# A nanobody against a GIY-YIG domain-containing protein

The target is a GIY-YIG domain-containing protein: MHYVYVLECADGSLYTGYTTDVERRVREHDAGEGAKYTRGRTPVELRHTEAYETKSAAMSREYEIKQFSRARKERLIE

The starting binder is a nanobody, numbered sequentially along the chain shown: QVQLVESGGGLVQVGGSLRLSCVVSGSISSFNTMGWYRQAPGKRREMVADILPGGTAFYAGSVKGRFTISRDNAKKTSYLQMNNVKPEDTGVYYCRLSGPEVYWGQGTQVTVSS

Folding the sequences together gives this model.
């Protein structure tokens, strides 16, 4: 299963990512080993996930969400 | 189209147990995360539990160890088992279906009495 996820960082910023293992990836972000963007902004909170059968579908959706305004992302994570 | 119907709410004694159910009807285009949220009077709606399609669960700290979320993908149903309930668990419990579109149920009232 392929996942797109949205994290809320400690400073209130939102991070969108792709993974096959959400629990592992969240732990990596919390440890400061996830992404350059989330380093120094821990702890992170998982706010949204979407599951897809294929990597290409998940990555296409990840790209789409990354293009969203803050307001549009807020509607996903309510 | 897509509808979420919660059931199982009601009155429960402090320290007691209650099981909530949420049935999804209609067409959905992908596997979804199913979740439970709650809203107490005068408070903001808060996450209680989420469960991924593969069965991995995440919990709010205030319910960890007391509540268990589960799902039956064949029945398109999620369950929230509430054990050792406390007065602060009182509120309206909402089922949430997370995916490309987000869907909410209408809510079921849970009241914890002493």
């Amino acid at each position: 299963m392929h996942y797109v996820y949205v994290l809320e960082c400690a400073d209130g910023s939102l991070y969108t990512g792709y993974t096959t293992d959400v629990e592992r990836r969240v732990r990596e972000h919390d440890a400061g080993e996830g992404a350059k963007y989330t380093r120094g902004r821990t702890p992170v909170e998982l706010r949204h996930t979407e599951a897809y059968e294929t990597k290409s579908a998940a990555m296409s959706r990840e790209y789409e969400i990354k293009q969203f305004s803050r307001a549009r992302k807020e509607r996903l994570i309510e | 189209q897509v509808q979420l119907v919660e059931s199982g709410g009601g009155l429960v004694q402090v320290g007691g147990s209650l099981r909530l159910s949420c049935v999804v009807s209609g067409s959905i285009s992908s596997f979804n995360t199913m979740g439970w949220y709650r809203q107490a009077p005068g408070k903001r709606r808060e996450m209680v539990a989420d469960i991924l399609p593969g069965g991995t669960a995440f919990y709010a700290g205030s319910v960890k160890g007391r509540f268990t979320i589960s799902r039956d993908n064949a029945k398109k149903t999620s369950y929230l088992q509430m054990n050792n309930v406390k007065p602060e668990d009182t509120g309206v419990y909402y089922c949430r279906l997370s995916g490309p579109e987000v869907y909410w149920g209408q809510g079921t009232q849970v009241t914890v009495s002493s």

Every structure here, and every effect ascribed to a sequence change, is inferred from how a structure prediction model judges the interface, not measured in a laboratory.

## 1. Leu52→Phe with Gly54→Asp

What happens when CDR2 of the binder takes Leu52→Phe and Gly54→Asp together? The candidate is a poorer predicted binder than the starting design, which stays the best design so far. Leu52 had rested against the target's Tyr3, Val22 and Thr49, while Gly54 had no steady contact. The model can no longer place either new residue reliably. The larger Phe ring may not fit Leu52's site, but the pair leaves the blame unassigned.

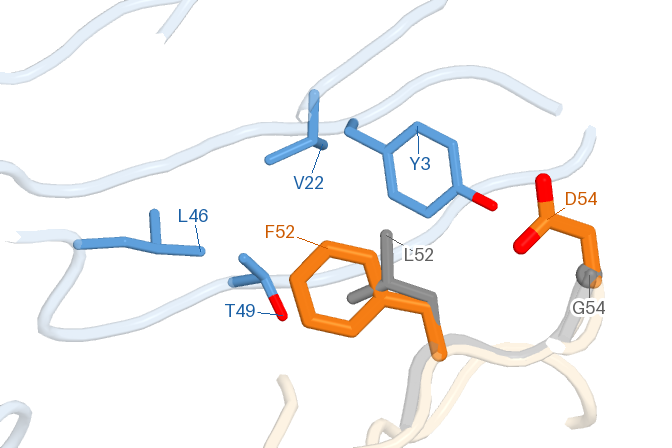
Leu52→Phe and Gly54→Asp laid onto the earlier design's pose, with the old side chains gray, the new ones orange and the target's Tyr3, Val22, Leu46 and Thr49 blue. Dashes in these pictures mark polar contacts in a single prediction; the text goes by what most predictions agree on, which may be fewer bonds.

## 2. Ser30→Arg

Does a long, positive side chain in CDR1 find a use through Ser30→Arg? The candidate is expected to bind about as strongly as the best design so far, so the mutation is not kept. Ser30 had no steady target contact, and Arg30 only grazes the target's Glu53. Their charges are opposite, but so light a touch probably adds little.

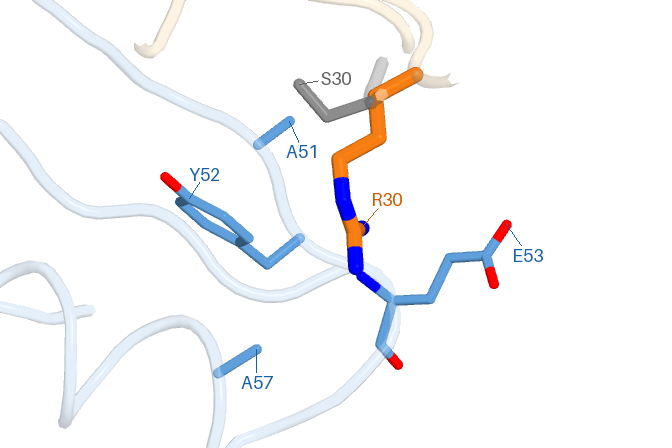
Ser30→Arg, shown with the target's Ala51, Tyr52, Glu53 and Ala57.

## 3. Phe58→Ile

Can a smaller greasy side chain replace an aromatic one in CDR2, as Phe58→Ile proposes? This candidate is a far better predicted binder and becomes the best design so far. Ile58 keeps all three of Phe58's target neighbors: Val22, Glu23 and Leu46. Elsewhere, binder Arg44 gains a salt bridge with target Glu8, though it also comes near the like-charged Arg47, and the backbone of binder Met47 gains a hydrogen bond to target Glu45. Perhaps the less bulky Ile lets the framework settle closer.

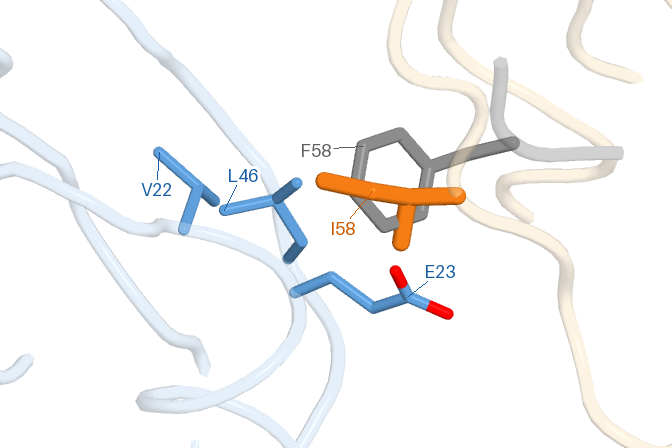
Phe58→Ile, shown with the target's Val22, Glu23 and Leu46.

## 4. Leu52→Ile

Leu and Ile are equally greasy and equal in size, so are they interchangeable at position 52 in CDR2? With Leu52→Ile, the candidate is expected to be a far weaker binder, and the best design so far is unchanged. Leu52 touches the target's Tyr3, Val22 and Thr49; Ile52 has no dependable modelled position. Since greasiness and size are matched, the shape of the side chain is the likely issue.

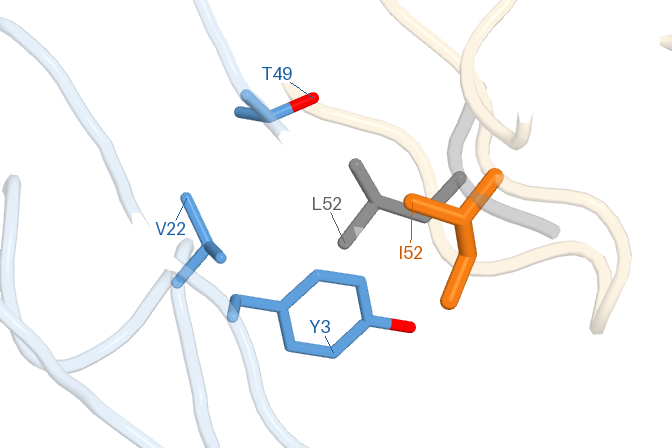
Leu52→Ile laid onto the earlier design's pose, with the target's Tyr3, Val22 and Thr49.

## 5. Ile58→Asn

What if position 58 in CDR2 turns polar, through Ile58→Asn? Predicted binding becomes far poorer, and Ile58 stays. The Ile lies against the target's Val22, Glu23 and Leu46, and the model gives Asn58 no trustworthy placement there. Asn is a poor match for greasy Val22 and Leu46, which plausibly accounts for the loss.

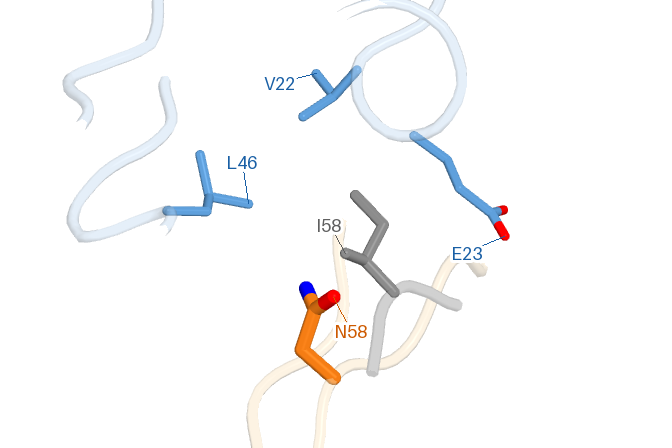
Ile58→Asn, shown with the target's Val22, Glu23 and Leu46.

## 6. Ser98→His

Would a ring that can also form hydrogen bonds serve in CDR3, by way of Ser98→His? The candidate is a far poorer predicted binder, so Ser98 is retained. The Ser side chain hydrogen-bonds to the target's His48 and to the backbone of its Thr49. His98 is not confidently positioned, so neither bond can be counted on. The bulk of the His ring may be too much where a small hydroxyl group fits.

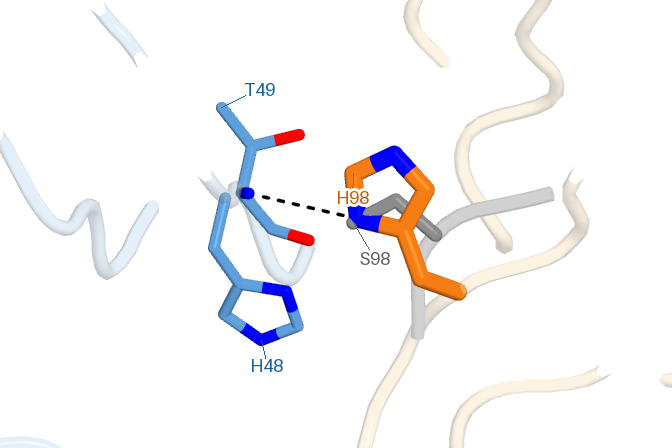
Ser98→His, shown with the target's His48 and Thr49.

## 7. Phe31→Leu with Pro100→Arg

How does the binder respond to Phe31→Leu in CDR1 and Pro100→Arg in CDR3, made at once? It is expected to be stronger, and both mutations enter the best design so far. Leu31 still touches the target's Met1 but trades Glu53 for Ala51. Pro100 had lain against target Glu50; Arg100 instead forms a salt bridge with target Glu64, while lying against the like-charged Arg61. Binder Ser98 loses its hydrogen bond to target His48. The new salt bridge may help, but the pair does not show which mutation matters.

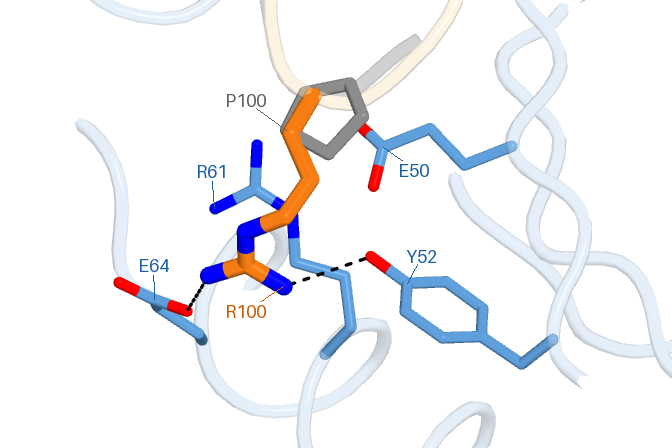
Pro100→Arg, shown with the target's Glu50, Tyr52, Arg61 and Glu64.

## 8. Gly54→Glu

Can CDR2 carry an acidic side chain at position 54, using Gly54→Glu alone? That candidate is a far weaker predicted binder, and Gly54 remains. The Gly merely brushes the target's Tyr3, and Glu54 cannot be placed with confidence. A side chain that is both larger and charged may crowd a spot where Gly has none.

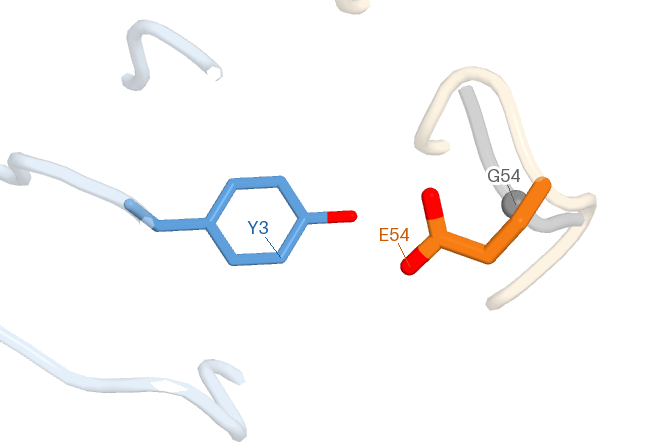
Gly54→Glu laid onto the earlier design's pose, with the target's Tyr3.

## 9. Thr56→Arg

Thr56 in CDR2 is a modest polar residue; what does Thr56→Arg do? The result is a far poorer predicted binder, leaving the best design so far as it was. Thr56 rests against the target's Glu23, whose negative charge might seem to invite Arg. Yet the model has no reliable position for Arg56. Opposite charge is evidently not enough here, and the contacts do not say why.

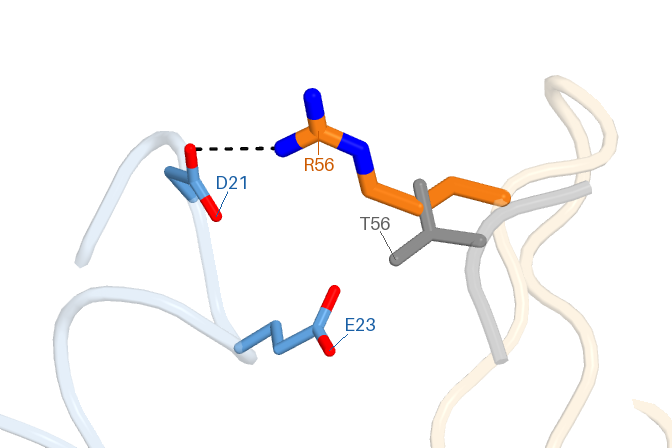
Thr56→Arg, shown with the target's Asp21 and Glu23.

## 10. Leu31→Ile with Ser98→Trp

What becomes of the binder when Leu31→Ile in CDR1 joins Ser98→Trp in CDR3? It is expected to be far weaker, and neither mutation is adopted. Leu31 had touched the target's Met1 and Ala51, and Ser98 had hydrogen-bonded to the backbone of its Thr49. Both replacements lack a dependable pose. Trp is much larger than Ser and is a reasonable suspect, though the pair cannot settle the matter.

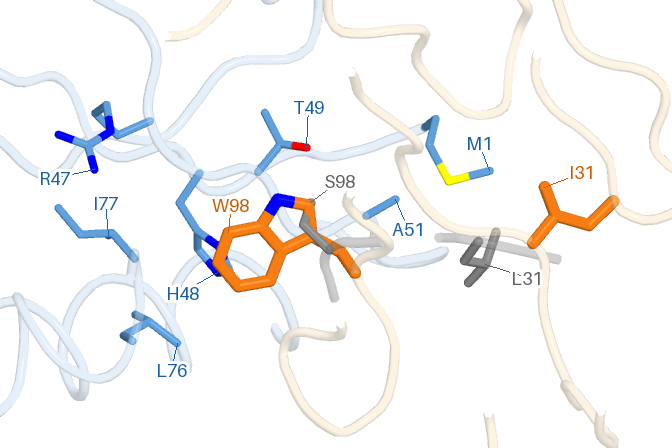
Ser98→Trp and Leu31→Ile laid onto the earlier design's pose, with the target's Met1, Arg47, His48, Thr49, Ala51, Leu76 and Ile77.

## 11. Pro53→Phe with Ile58→Thr

Suppose CDR2 gains an aromatic ring and loses a greasy side chain, through Pro53→Phe and Ile58→Thr: is that a good exchange? The candidate is a far poorer predicted binder, and the best design so far stands. Pro53 had skimmed the target's Tyr3 and Ala51; Ile58 had lain on Val22, Glu23 and Leu46. Neither new residue is placed convincingly. Thr is more polar than Ile, which may cost contact with Val22 and Leu46, but Phe53 could share the blame.

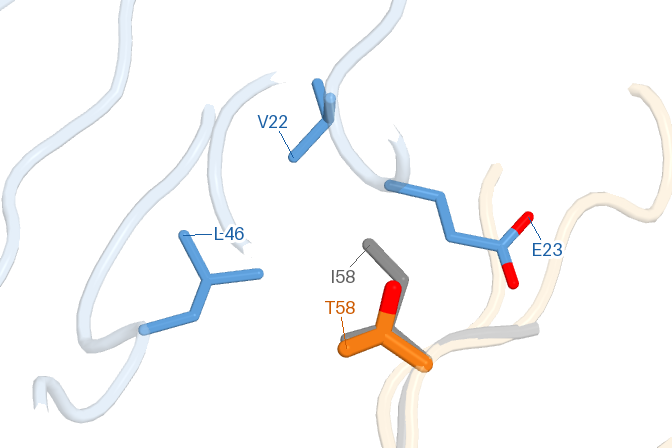
Ile58→Thr laid onto the earlier design's pose, with the target's Val22, Glu23 and Leu46.

## 12. Ser98→Lys

Does a flexible, positive side chain suit CDR3 at position 98, as in Ser98→Lys? Predicted binding is far weaker, and Ser98 is kept. Its hydrogen bond to the backbone of the target's Thr49 has no assured replacement, because Lys98 is not confidently posed. Lys, like His at this position, is much larger than Ser, so limited room remains a plausible reason.

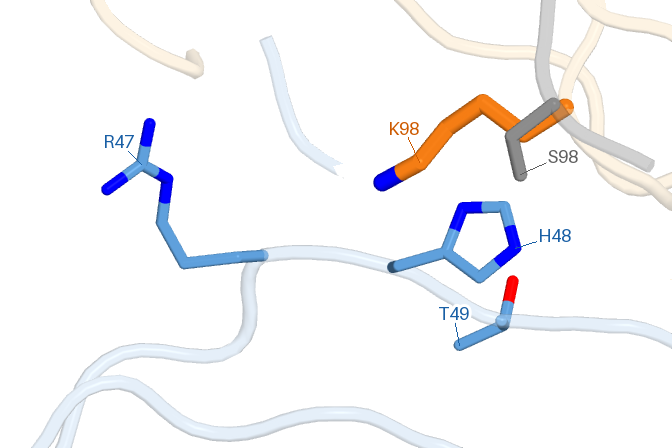
Ser98→Lys, shown with the target's Arg47, His48 and Thr49.

## 13. Arg100→Pro

With Leu31 kept in place, what does undoing the CDR3 change through Arg100→Pro reveal? The candidate is expected to bind about equally well, so Arg100 stays. Pro100 gives up the salt bridge with target Glu64 and the contact with Arg61, and returns to Glu50. Binder Ser98 regains its hydrogen bond to target His48, and the backbone of binder Gly99 adds another to the same residue. Gains and losses may simply offset. It also suggests that Leu31 supplied much of the earlier paired improvement.

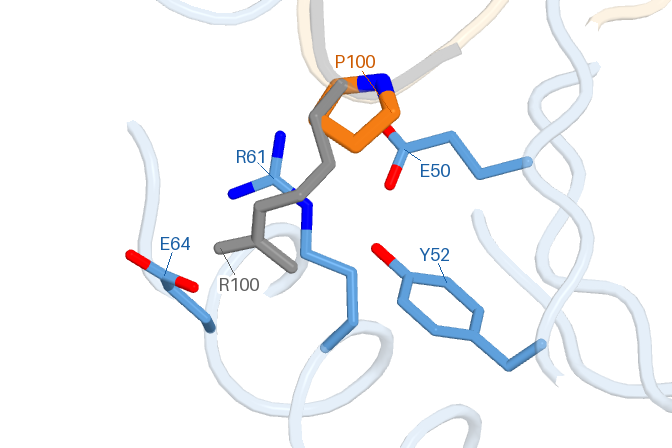
Arg100→Pro, shown with the target's Glu50, Tyr52, Arg61 and Glu64.

## 14. Pro53→Tyr with Gly99→Lys

How do two larger side chains fare, with Pro53→Tyr in CDR2 and Gly99→Lys in CDR3? Together they make a far poorer predicted binder, and both are dropped. Pro53 had lightly met the target's Tyr3 and Ala51, and Gly99 its His48, Thr49 and Glu50. The model is unsure of both replacements. Added bulk at these close-set points may be the problem, but the two effects cannot be separated.

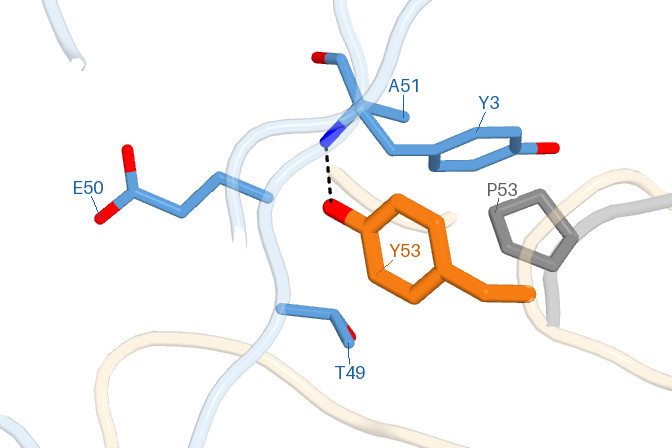
Pro53→Tyr, shown with the target's Tyr3, Thr49, Glu50 and Ala51.

## 15. Pro53→Asp

Would a small acidic residue do better in CDR2, by Pro53→Asp alone? No: the candidate is expected to be a far weaker binder, and Pro53 stays. The light contacts with the target's Tyr3 and Ala51 give way to an Asp53 without a credible pose. Asp gives up proline's rigid, nonpolar ring and brings a charge beside nonpolar Ala51, a likely mismatch.

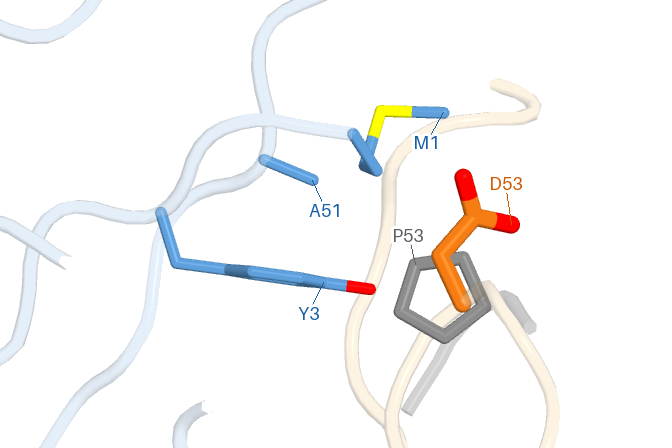
Pro53→Asp laid onto the earlier design's pose, with the target's Met1, Tyr3 and Ala51.

## 16. Ile58→Phe with Gly99→Ser

What follows if CDR2 returns to its original aromatic through Ile58→Phe while CDR3 takes Gly99→Ser? The pair is a poorer predicted binder, so neither mutation is carried forward. Phe58 touches the same target residues as Ile58: Val22, Glu23 and Leu46. Ser99 still skims His48 and Glu50 but not Thr49. Binder Leu31 gains contact with target Tyr52, while two hydrogen bonds vanish: from the backbone of binder Met47 to target Glu45, and from the side chain of binder Arg96 to the backbone of target Arg47. The bulkier Phe may disturb the fit.

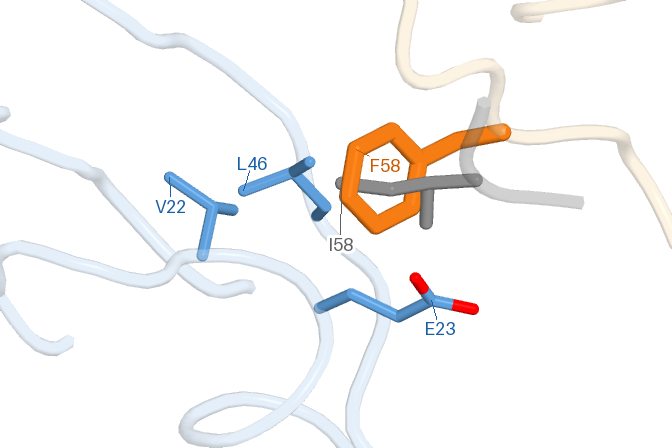
Ile58→Phe, shown with the target's Val22, Glu23 and Leu46.

## 17. Gly99→Ser

And Gly99→Ser in CDR3 by itself, with Ile58 left alone? This candidate is a better predicted binder and becomes the best design so far. Ser99 makes the same light contacts as Gly99, with the target's His48, Thr49 and Glu50, so the contacts do not explain the gain. Set beside the previous pair, the result does point to Phe58 as the source of that loss.

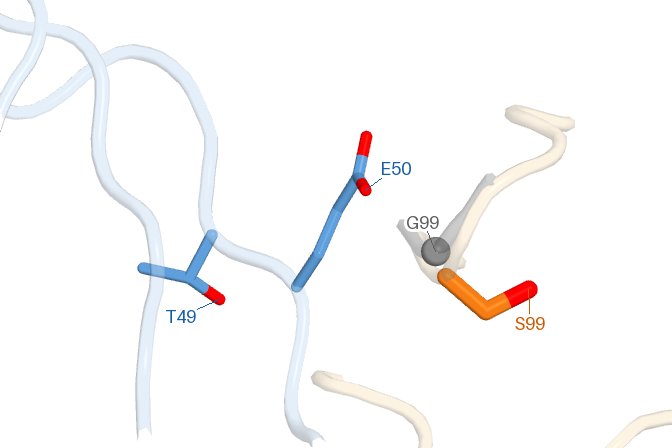
Gly99→Ser, shown with the target's Thr49 and Glu50.

## Where does the binder end up?

The last candidate is the best overall, and a far better predicted binder than the starting design. It carries Phe31→Leu, Phe58→Ile, Gly99→Ser and Pro100→Arg: QVQLVESGGGLVQVGGSLRLSCVVSGSISSLNTMGWYRQAPGKRREMVADILPGGTAIYAGSVKGRFTISRDNAKKTSYLQMNNVKPEDTGVYYCRLSSREVYWGQGTQVTVSS

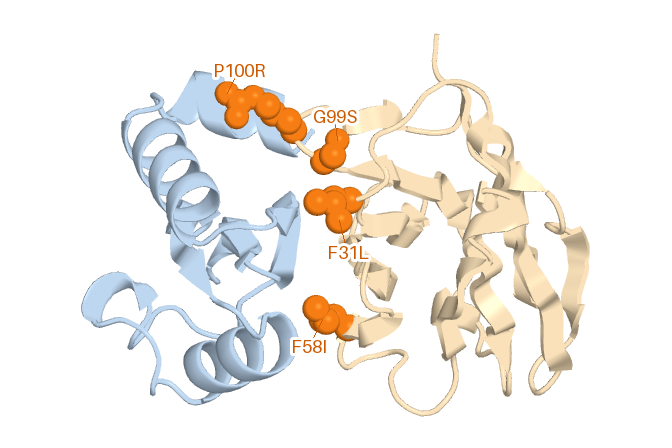
The whole final complex, with the target pale blue, the binder pale orange and the side chains that differ from the start shown as orange spheres.

## What does this target want from a binder?

The predictions favor a closely shaped, greasy CDR2. Leu52 meets the target's Tyr3, Val22 and Thr49, and even Ile fails there. At position 58, against Val22, Glu23 and Leu46, Ile is preferred to Phe; Asn fails alone, and Thr fails in a pair. Gly54 and Pro53 are best left alone: acidic residues fail at both, and larger aromatics at 53 fail only in pairs. Thr56 should not become Arg, despite nearby Glu23.

In CDR3, position 98 wants a small side chain that can hydrogen-bond to the backbone of target Thr49. His and Lys both fail, and Trp fails in a pair. Ser is favored at 99, for reasons the contacts do not show, while Lys there is tested only alongside another mutation. Position 100 accepts Arg or Pro about equally, despite different contacts.

In CDR1, Leu31 against Met1 and Ala51 looks favorable, though its benefit is inferred from paired mutations. Arg at position 30 brings nothing noticeable.

Around these, the modelled interface also relies on polar contacts that no candidate tests directly: Thr33 with target Thr49, Tyr37 and Arg96 with the backbone of target Arg47, and Arg44 with target Glu8. Keeping them is the cautious choice.